# Substitutions in a minibinder against a DUF433 domain-containing protein

The target was a DUF433 domain-containing protein from Acidobacteriota.

Target sequence: MVELSLTQTTPLVQEADGTVRIPGSRVTLDTLVGAFQKGATAEQIQDSFPSISLRQIYGAIAYYLEHEAEVEAYLKMRRAEAETIRHEIESQQDTSGFKARIRARRAKLIRSP

Starting binder sequence: SKAQKFKNKVFKKIKILFKVLYKILDEVSEEVSIEELVELLKEEIDKVVEFIEEATKKSKSSKVADTSIEYLRGLVQ

Here is the predicted structure of the unmutated complex.
Amino acid sequence: MVELSLTQTTPLVQEADGTVRIPGSRVTLDTLVGAFQKGATAEQIQDSFPSISLRQIYGAIAYYLEHEAEVEAYLKMRRAEAETIRHEIESQQDTSGFKARIRARRAKLIRSP
Amino acid sequence: SKAQKFKNKVFKKIKILFKVLYKILDEVSEEVSIEELVELLKEEIDKVVEFIEEATKKSKSSKVADTSIEYLRGLVQ
Repeated sequence: MVELSLTQTTPLVQEADGTVRIPGSRVTLDTLVGAFQKGATAEQIQDSFPSISLRQIYGAIAYYLEHEAEVEAYLKMRRAEAETIRHEIESQQDTSGFKARIRARRAKLIRSP
Repeated sequence: SKAQKFKNKVFKKIKILFKVLYKILDEVSEEVSIEELVELLKEEIDKVVEFIEEATKKSKSSKVADTSIEYLRGLVQ
């Protein structure tokens, strides 16, 4: 008779700043869930992030599916925190003025051949 | 804290970068194509992106790093 181990460690770690990611990589739970929600297969995700394994991808997706409400709350908080940081960055220099000058340059219909 | 020090260093690099970017915008002729202008700007932006990526190889403050890189890459979109 073959005995199977039925317990596995979820392939996720949480950093001191609260970020959840794949151990040994910079790939976040945010990235994996986002790709999964857009219909990407685990194999397609691995093509984009060849340093992580299919086991890690499937394990992270399985965690999300088991804990959908908690992960969605985590992602919502993460987006809000990122927005706060982005506003801080944008306020340190004239971001809108810079982008406006680029838009003005792009709006001219004459482009060099 | 180490996280706050990293954030301050990144923000300072971005401020210095903007001085360079505005100098390029002010000095480059309007006859230069938008494609050439964007390439010049991206060269400078990418130096700061590479600094942030190198500084966070050991999984330091990833929220500040990730947000900063997104911001930087969006400047010339």

All structures and binding outcomes here were computed, not measured in experiments.

## The surface around target Ile89

Round 1 introduced F11R/L41Y. Binder Phe11, in helix 1, lay against target Glu88, Ile89 and Gln92, and binder Leu41, in helix 2, against target Phe98. The pair was strongly disfavored by the calculation and was discarded. No reliable complex emerged, so neither the added charge nor the added bulk could be singled out.

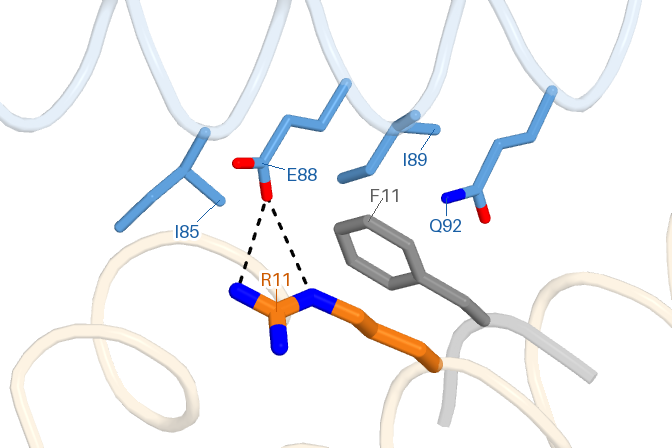
F11R near target Ile85, Glu88, Ile89 and Gln92, with the old side chain gray, the new one orange and target residues blue. The close-ups each come from a single predicted structure, whose polar contacts are dashed; the text goes by what most predictions agree on, which may be fewer bonds.

Round 2, F11N/V38E, replaced the same ring together with binder Val38, a helix 2 residue that grazed target Arg106. The score was essentially unchanged, and the starting design remained the parent. Binder Asn11 only brushed target Ile89 and Gln92, while binder Glu38 formed a salt bridge with target Arg106. The bridge from binder Asp66 to target Arg26 disappeared, so gains and losses may have balanced.

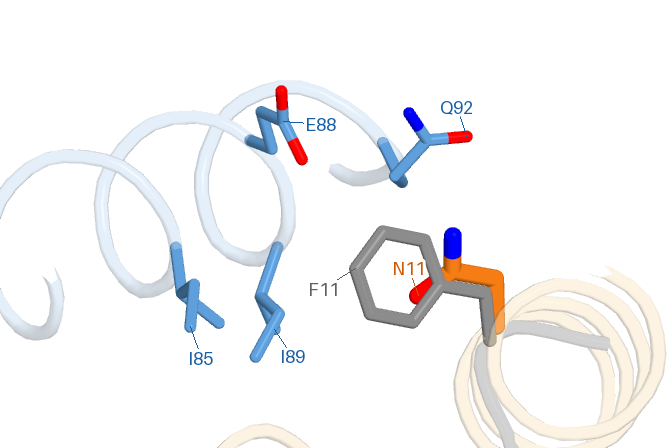
F11N with target Ile85, Glu88, Ile89 and Gln92.

In round 3, S68D altered a helix 3 serine that lightly touched target Ile89. It was predicted to be very harmful and was dropped. The binder could not be placed with confidence; a carboxylate may be costly to desolvate beside isoleucine.

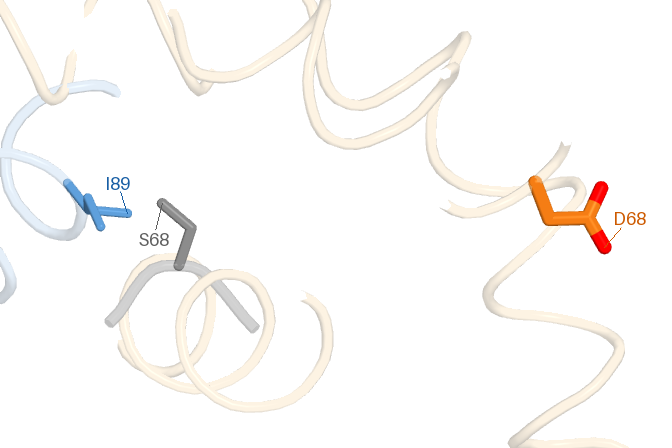
S68D, overlaid on the parent's pose, beside target Ile89.

## The first loop and helices 2 and 3

Round 4 tested E30Q/Y71L. Binder Glu30, in a loop, hydrogen-bonded through its backbone to target Arg105 and paired with target Lys108. Binder Tyr71, in helix 3, rested on target Ile89, Glu90 and Thr95 and hydrogen-bonded to target Gln93 and Thr95. The variant was far inferior by the score and was rejected. Binder Gln30 scarcely reached target Arg105, and binder Leu71 met target Arg86 and Ile89. Helix 1 also lost contacts with target Asp94, Phe98 and Arg101, suggesting a wider disturbance that new salt bridges from binder Asp66 did not offset.

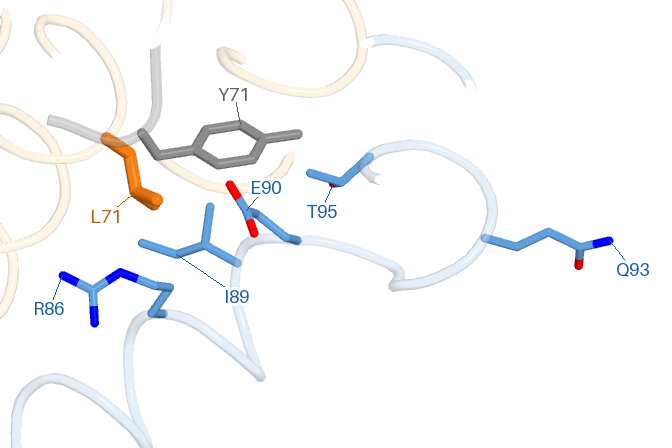
Y71L among target Arg86, Ile89, Glu90, Gln93 and Thr95.

Round 5, V38L, enlarged the helix 2 valine bordering target Arg106. It was predicted to be harmless but offered no gain and was not kept. The leucine reached target Ile102, perhaps compensating for a lost bridge between binder Asp66 and target Arg26.

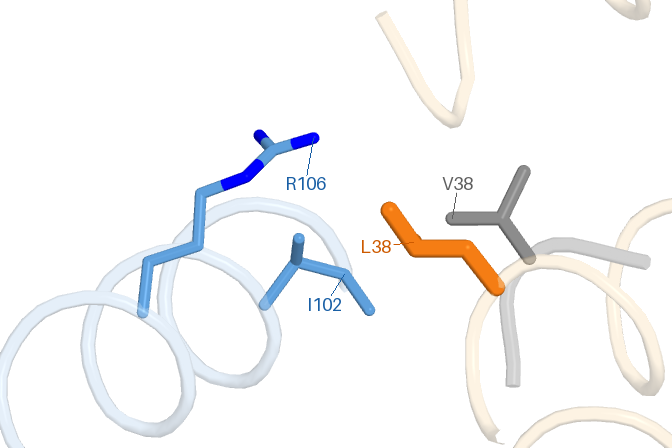
V38L with target Ile102 and Arg106.

In round 6, V64L changed a helix 3 valine in marginal contact with target Ile85. The calculation was indifferent, and the parent stood. Leucine made equally slight contact, so its extra carbon apparently added little.

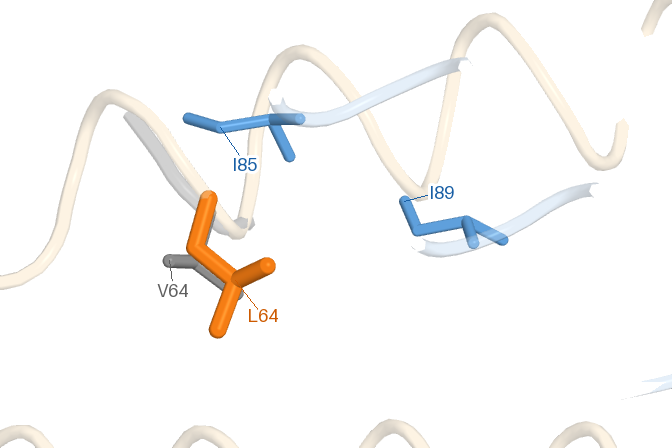
V64L near target Ile85 and Ile89.

Round 7 combined A65I/Y71F in helix 3, enlarging an alanine that skimmed target Arg26 and removing the hydroxyl from the tyrosine bonded to target Gln93 and Thr95. The pair was computed to be unfavorable and was set aside. Binder Ile65 remained peripheral, while binder Phe71 kept the ring's packing without its hydrogen bonds. The missing hydroxyl may have mattered, although its effect was not isolated.

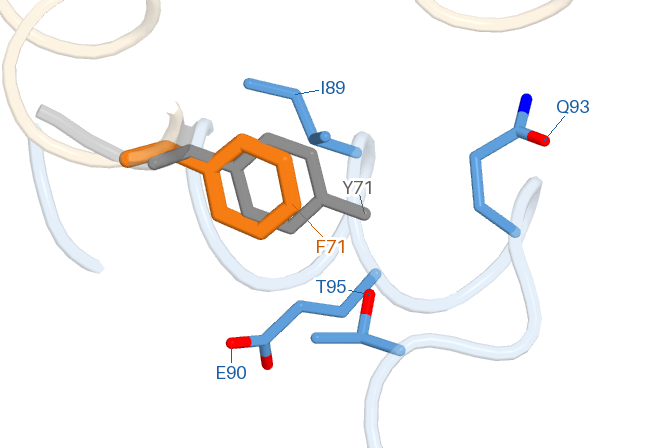
Y71F with target Ile89, Glu90, Gln93 and Thr95.

## Helix 1 and the interface margins

Round 8, K15F, replaced a helix 1 lysine that lay along target Gln92 and hydrogen-bonded to it. The variant scored about level with the parent, which was retained. The ring only grazed target Gln92 and Gln93, and binder Tyr22 lost a bond to target Asp94, suggesting that these polar contacts contributed little.

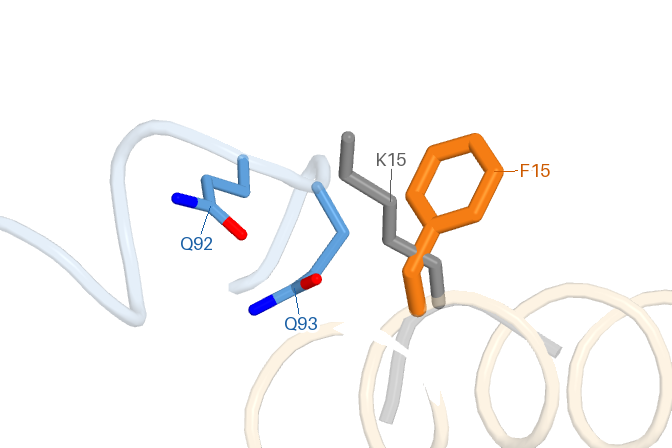
K15F beside target Gln92 and Gln93.

In round 9, E30Y/S68Y replaced the loop glutamate that engaged target Arg105 and Lys108 and the helix 3 serine near target Ile89. The calculation heavily disfavored the pair, and neither was kept. Binder Tyr30 leaned on target Arg105 without the former polar contacts. Binder Tyr68 covered target Ile85 and Ile89, while binder Tyr71 lost contacts with target Glu90 and Gln93. The missing salt bridge or crowding along helix 3 could have been responsible.

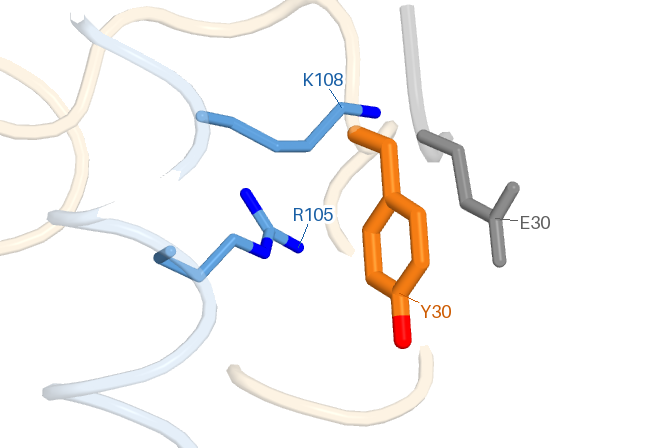
E30Y with target Arg105 and Lys108.

Round 10 made E53N at a helix 2 position with no persistent target contact. It was computed to be neutral and was not adopted. The asparagine brushed target Arg26 and binder Lys60 met target Glu15, contacts probably too peripheral to matter.

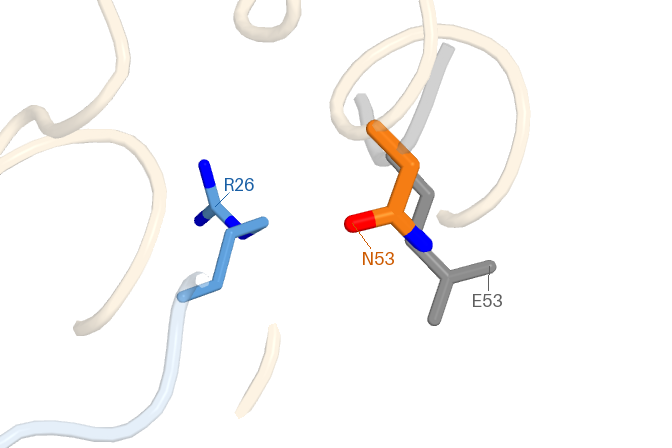
E53N near target Arg26.

Round 11, Y22N, removed a helix 1 tyrosine that rested on target Phe98 and hydrogen-bonded to target Asp94 and to the backbones of both. The score showed no clear change, leaving the parent in place. Binder Asn22 bonded to target Arg101 and binder Leu25 reached target Ile102, possibly compensating for the ring. Binder Tyr71 lost its bonds to target Gln93 and Thr95, which therefore seemed dispensable.

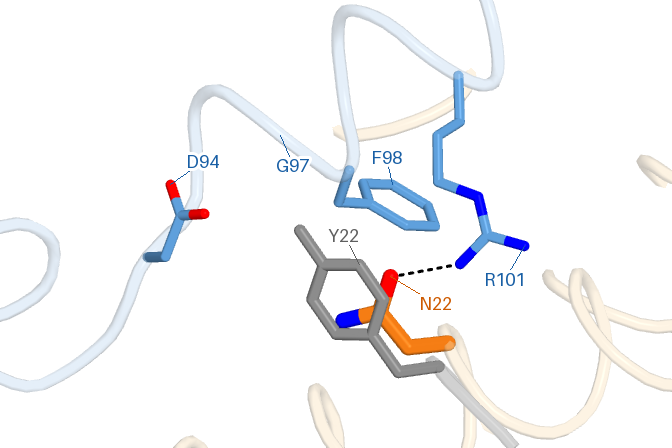
Y22N with target Asp94, Gly97, Phe98 and Arg101.

## Around the ends of helix 3

Round 12 tested K63A/S68W. Binder Lys63, at the start of helix 3, lay against target Asp17 and Arg78, bonded to the former's backbone and formed a salt bridge with target Glu81; binder Ser68 bordered target Ile89. The variant was inferior by the score and was discarded. Binder Ala63 made only a backbone bond to target Asp17, binder Trp68 met target Ile85, and binder Tyr71 exchanged packing against target Thr95 for target Arg86. Either the truncation or the added bulk might explain the decline.

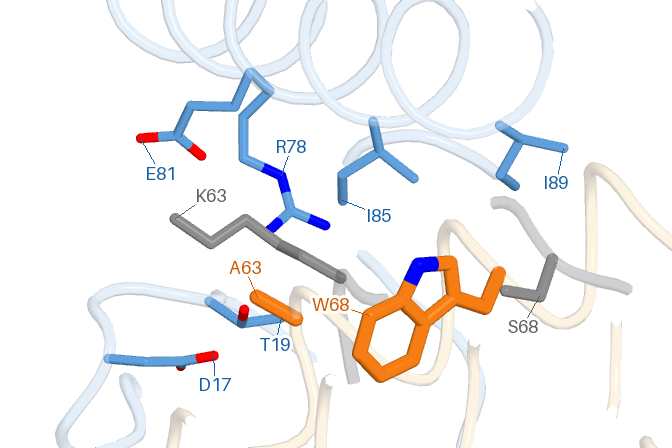
K63A/S68W with target Asp17, Thr19, Arg78, Glu81, Ile85 and Ile89.

In round 13, L75F replaced a leucine at the helix's other end that contacted target Phe98. The calculation favored neither design, so the parent stayed. The new ring spanned target Thr95, Phe98 and Lys99, but binder Phe18 lost its packing against target Phe98, suggesting that contact was merely redistributed.

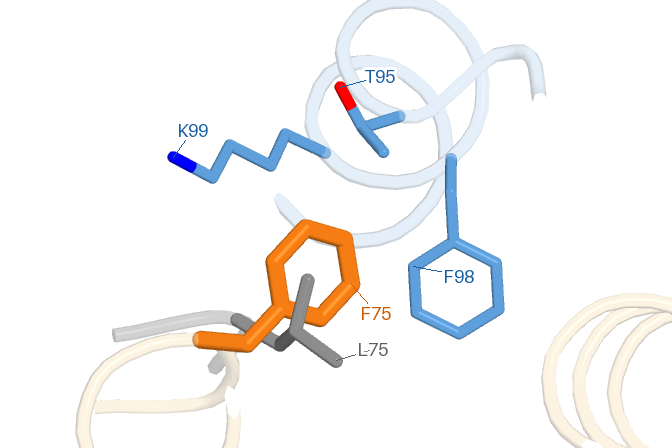
L75F against target Thr95, Phe98 and Lys99.

Round 14 introduced K63N alone, changing the lysine that engaged target Asp17, Arg78 and Glu81. It was predicted to be helpful, and the variant became the parent. Binder Asn63 hydrogen-bonded to target Glu81 and the backbone of target Arg78, nestling against target Arg78 and Ile85. Binder Phe11 and Val64 also gained packing against target Ile85, although other contacts lapsed, including the bridge from binder Asp66 to target Arg26. A shorter, neutral side chain may have fitted more comfortably beside the positive target Arg78.

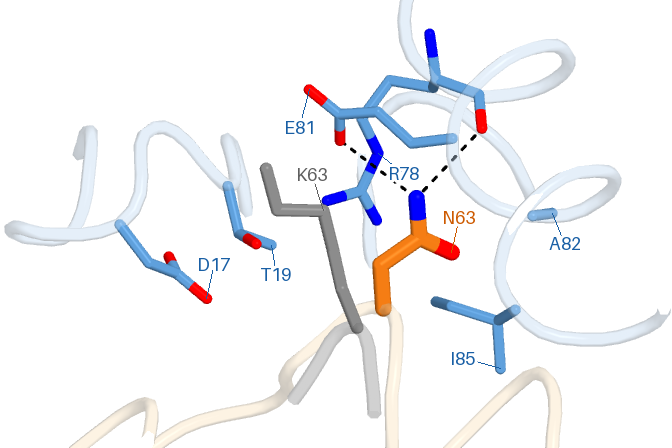
K63N among target Asp17, Thr19, Arg78, Glu81, Ala82 and Ile85.

Round 15 added I14H/S62H to this parent. Binder Ile14, in helix 1, sat against target Ile89, and binder Ser62, in the loop before helix 3, lightly touched target Asp17 and Thr19. The pair was computed to be highly unfavorable and was dropped. With no dependable model of the complex, the cause remained uncertain, though a polar ring may have suited the hydrophobic site at position 14 poorly.

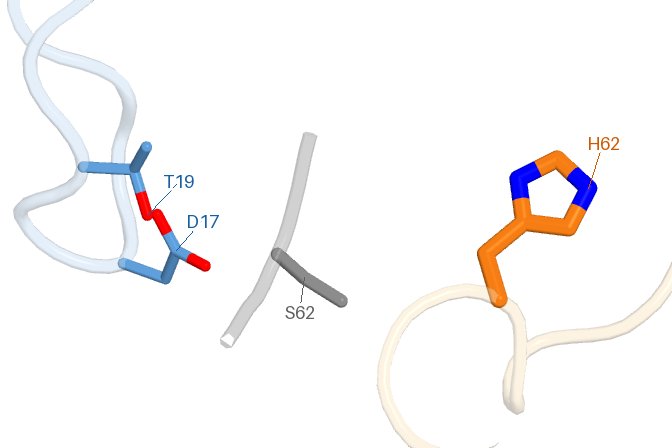
S62H, overlaid on the parent's pose, near target Asp17 and Thr19.

Round 16 tested Y22Q/N63H, replacing the helix 1 tyrosine on target Asp94 and Phe98 and the helix 3 asparagine on target Arg78, Glu81 and Ile85. The variant was superior by the score, and both substitutions were carried forward. Binder Gln22 lay against target Phe98 and bonded to target Arg101. Binder His63 contacted target Arg78 and Glu81, hydrogen-bonding to that arginine's side chain and backbone and, through its own backbone, to target Asp17. Binder Asp66 regained its bridge to target Arg26. This polar network plausibly helped, but neither substitution could be credited alone.

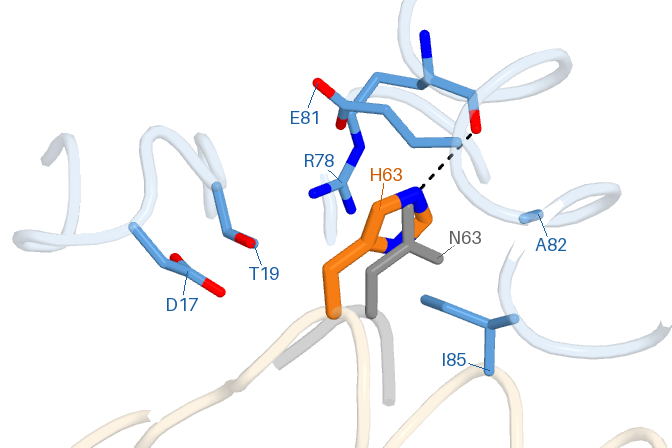
N63H among target Asp17, Thr19, Arg78, Glu81, Ala82 and Ile85.

## Helix 2 beside target Arg105

In round 17, L37Q replaced a helix 2 leucine lying along target Arg105. It was predicted to be harmful and was rejected. The glutamine hydrogen-bonded to that arginine, but binder Val32 lost its backbone bond to it. Binder Gln22 also lost its bond to target Arg101, and binder Ile34 its packing against target Arg106. Leucine's nonpolar surface may have held the arginine in a position that supported these neighboring contacts.

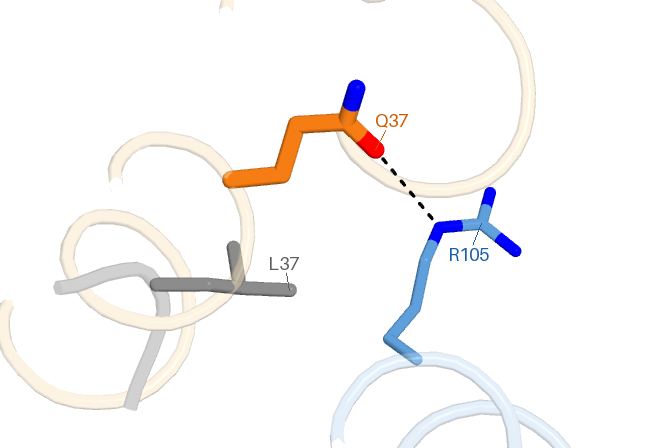
L37Q beside target Arg105.

## The interface as a whole

The best design came from round 16 and carried Y22Q/K63H relative to the start. The calculation favored it over the starting design and modelled its interface with confidence.

Final binder sequence: SKAQKFKNKVFKKIKILFKVLQKILDEVSEEVSIEELVELLKEEIDKVVEFIEEATKKSKSSHVADTSIEYLRGLVQ

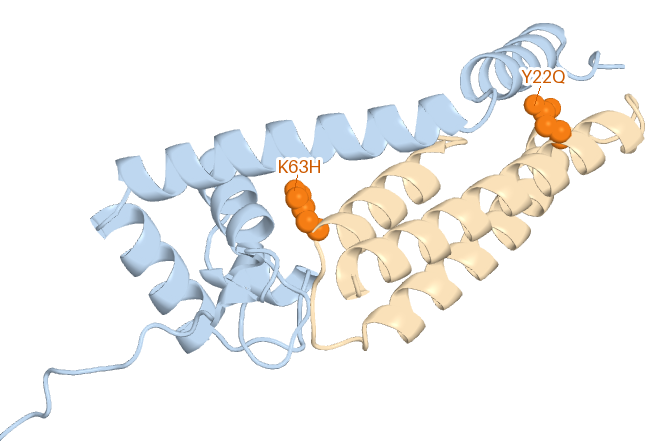
The final complex, with the target pale blue, the binder pale orange and the Y22Q/K63H side chains as orange spheres.

The predictions favored a binder covering two hydrophobic patches. Binder Phe11, Ile14, Thr67 and Tyr71 covered the patch around target Ile85 and Ile89, while binder Phe18, Leu21, Leu25, Leu41 and Val76 covered that around target Phe98 and Ile102. At the margins, acidic binder Asp26, Glu30 and Asp66 paired with target Arg101, Arg105 and Arg26, respectively.

The clearest preference was at binder position 63, for a compact hydrogen-bonding side chain beside target Arg78 and Glu81: asparagine, or histidine when accompanied by binder Gln22. Binder position 22 accepted amides that reached target Arg101, whereas position 37 favored nonpolar leucine over glutamine. Larger hydrophobic residues at binder positions 15, 38, 64 and 75 brought no predicted benefit.

The predictions argued for keeping binder position 68 small and uncharged, although only aspartate was tested alone. On the weaker evidence of paired substitutions, they also discouraged replacing binder Glu30 or Tyr71 and introducing F11R/L41Y or I14H/S62H. A new contact was no guarantee of better predicted binding when its neighbors lost theirs.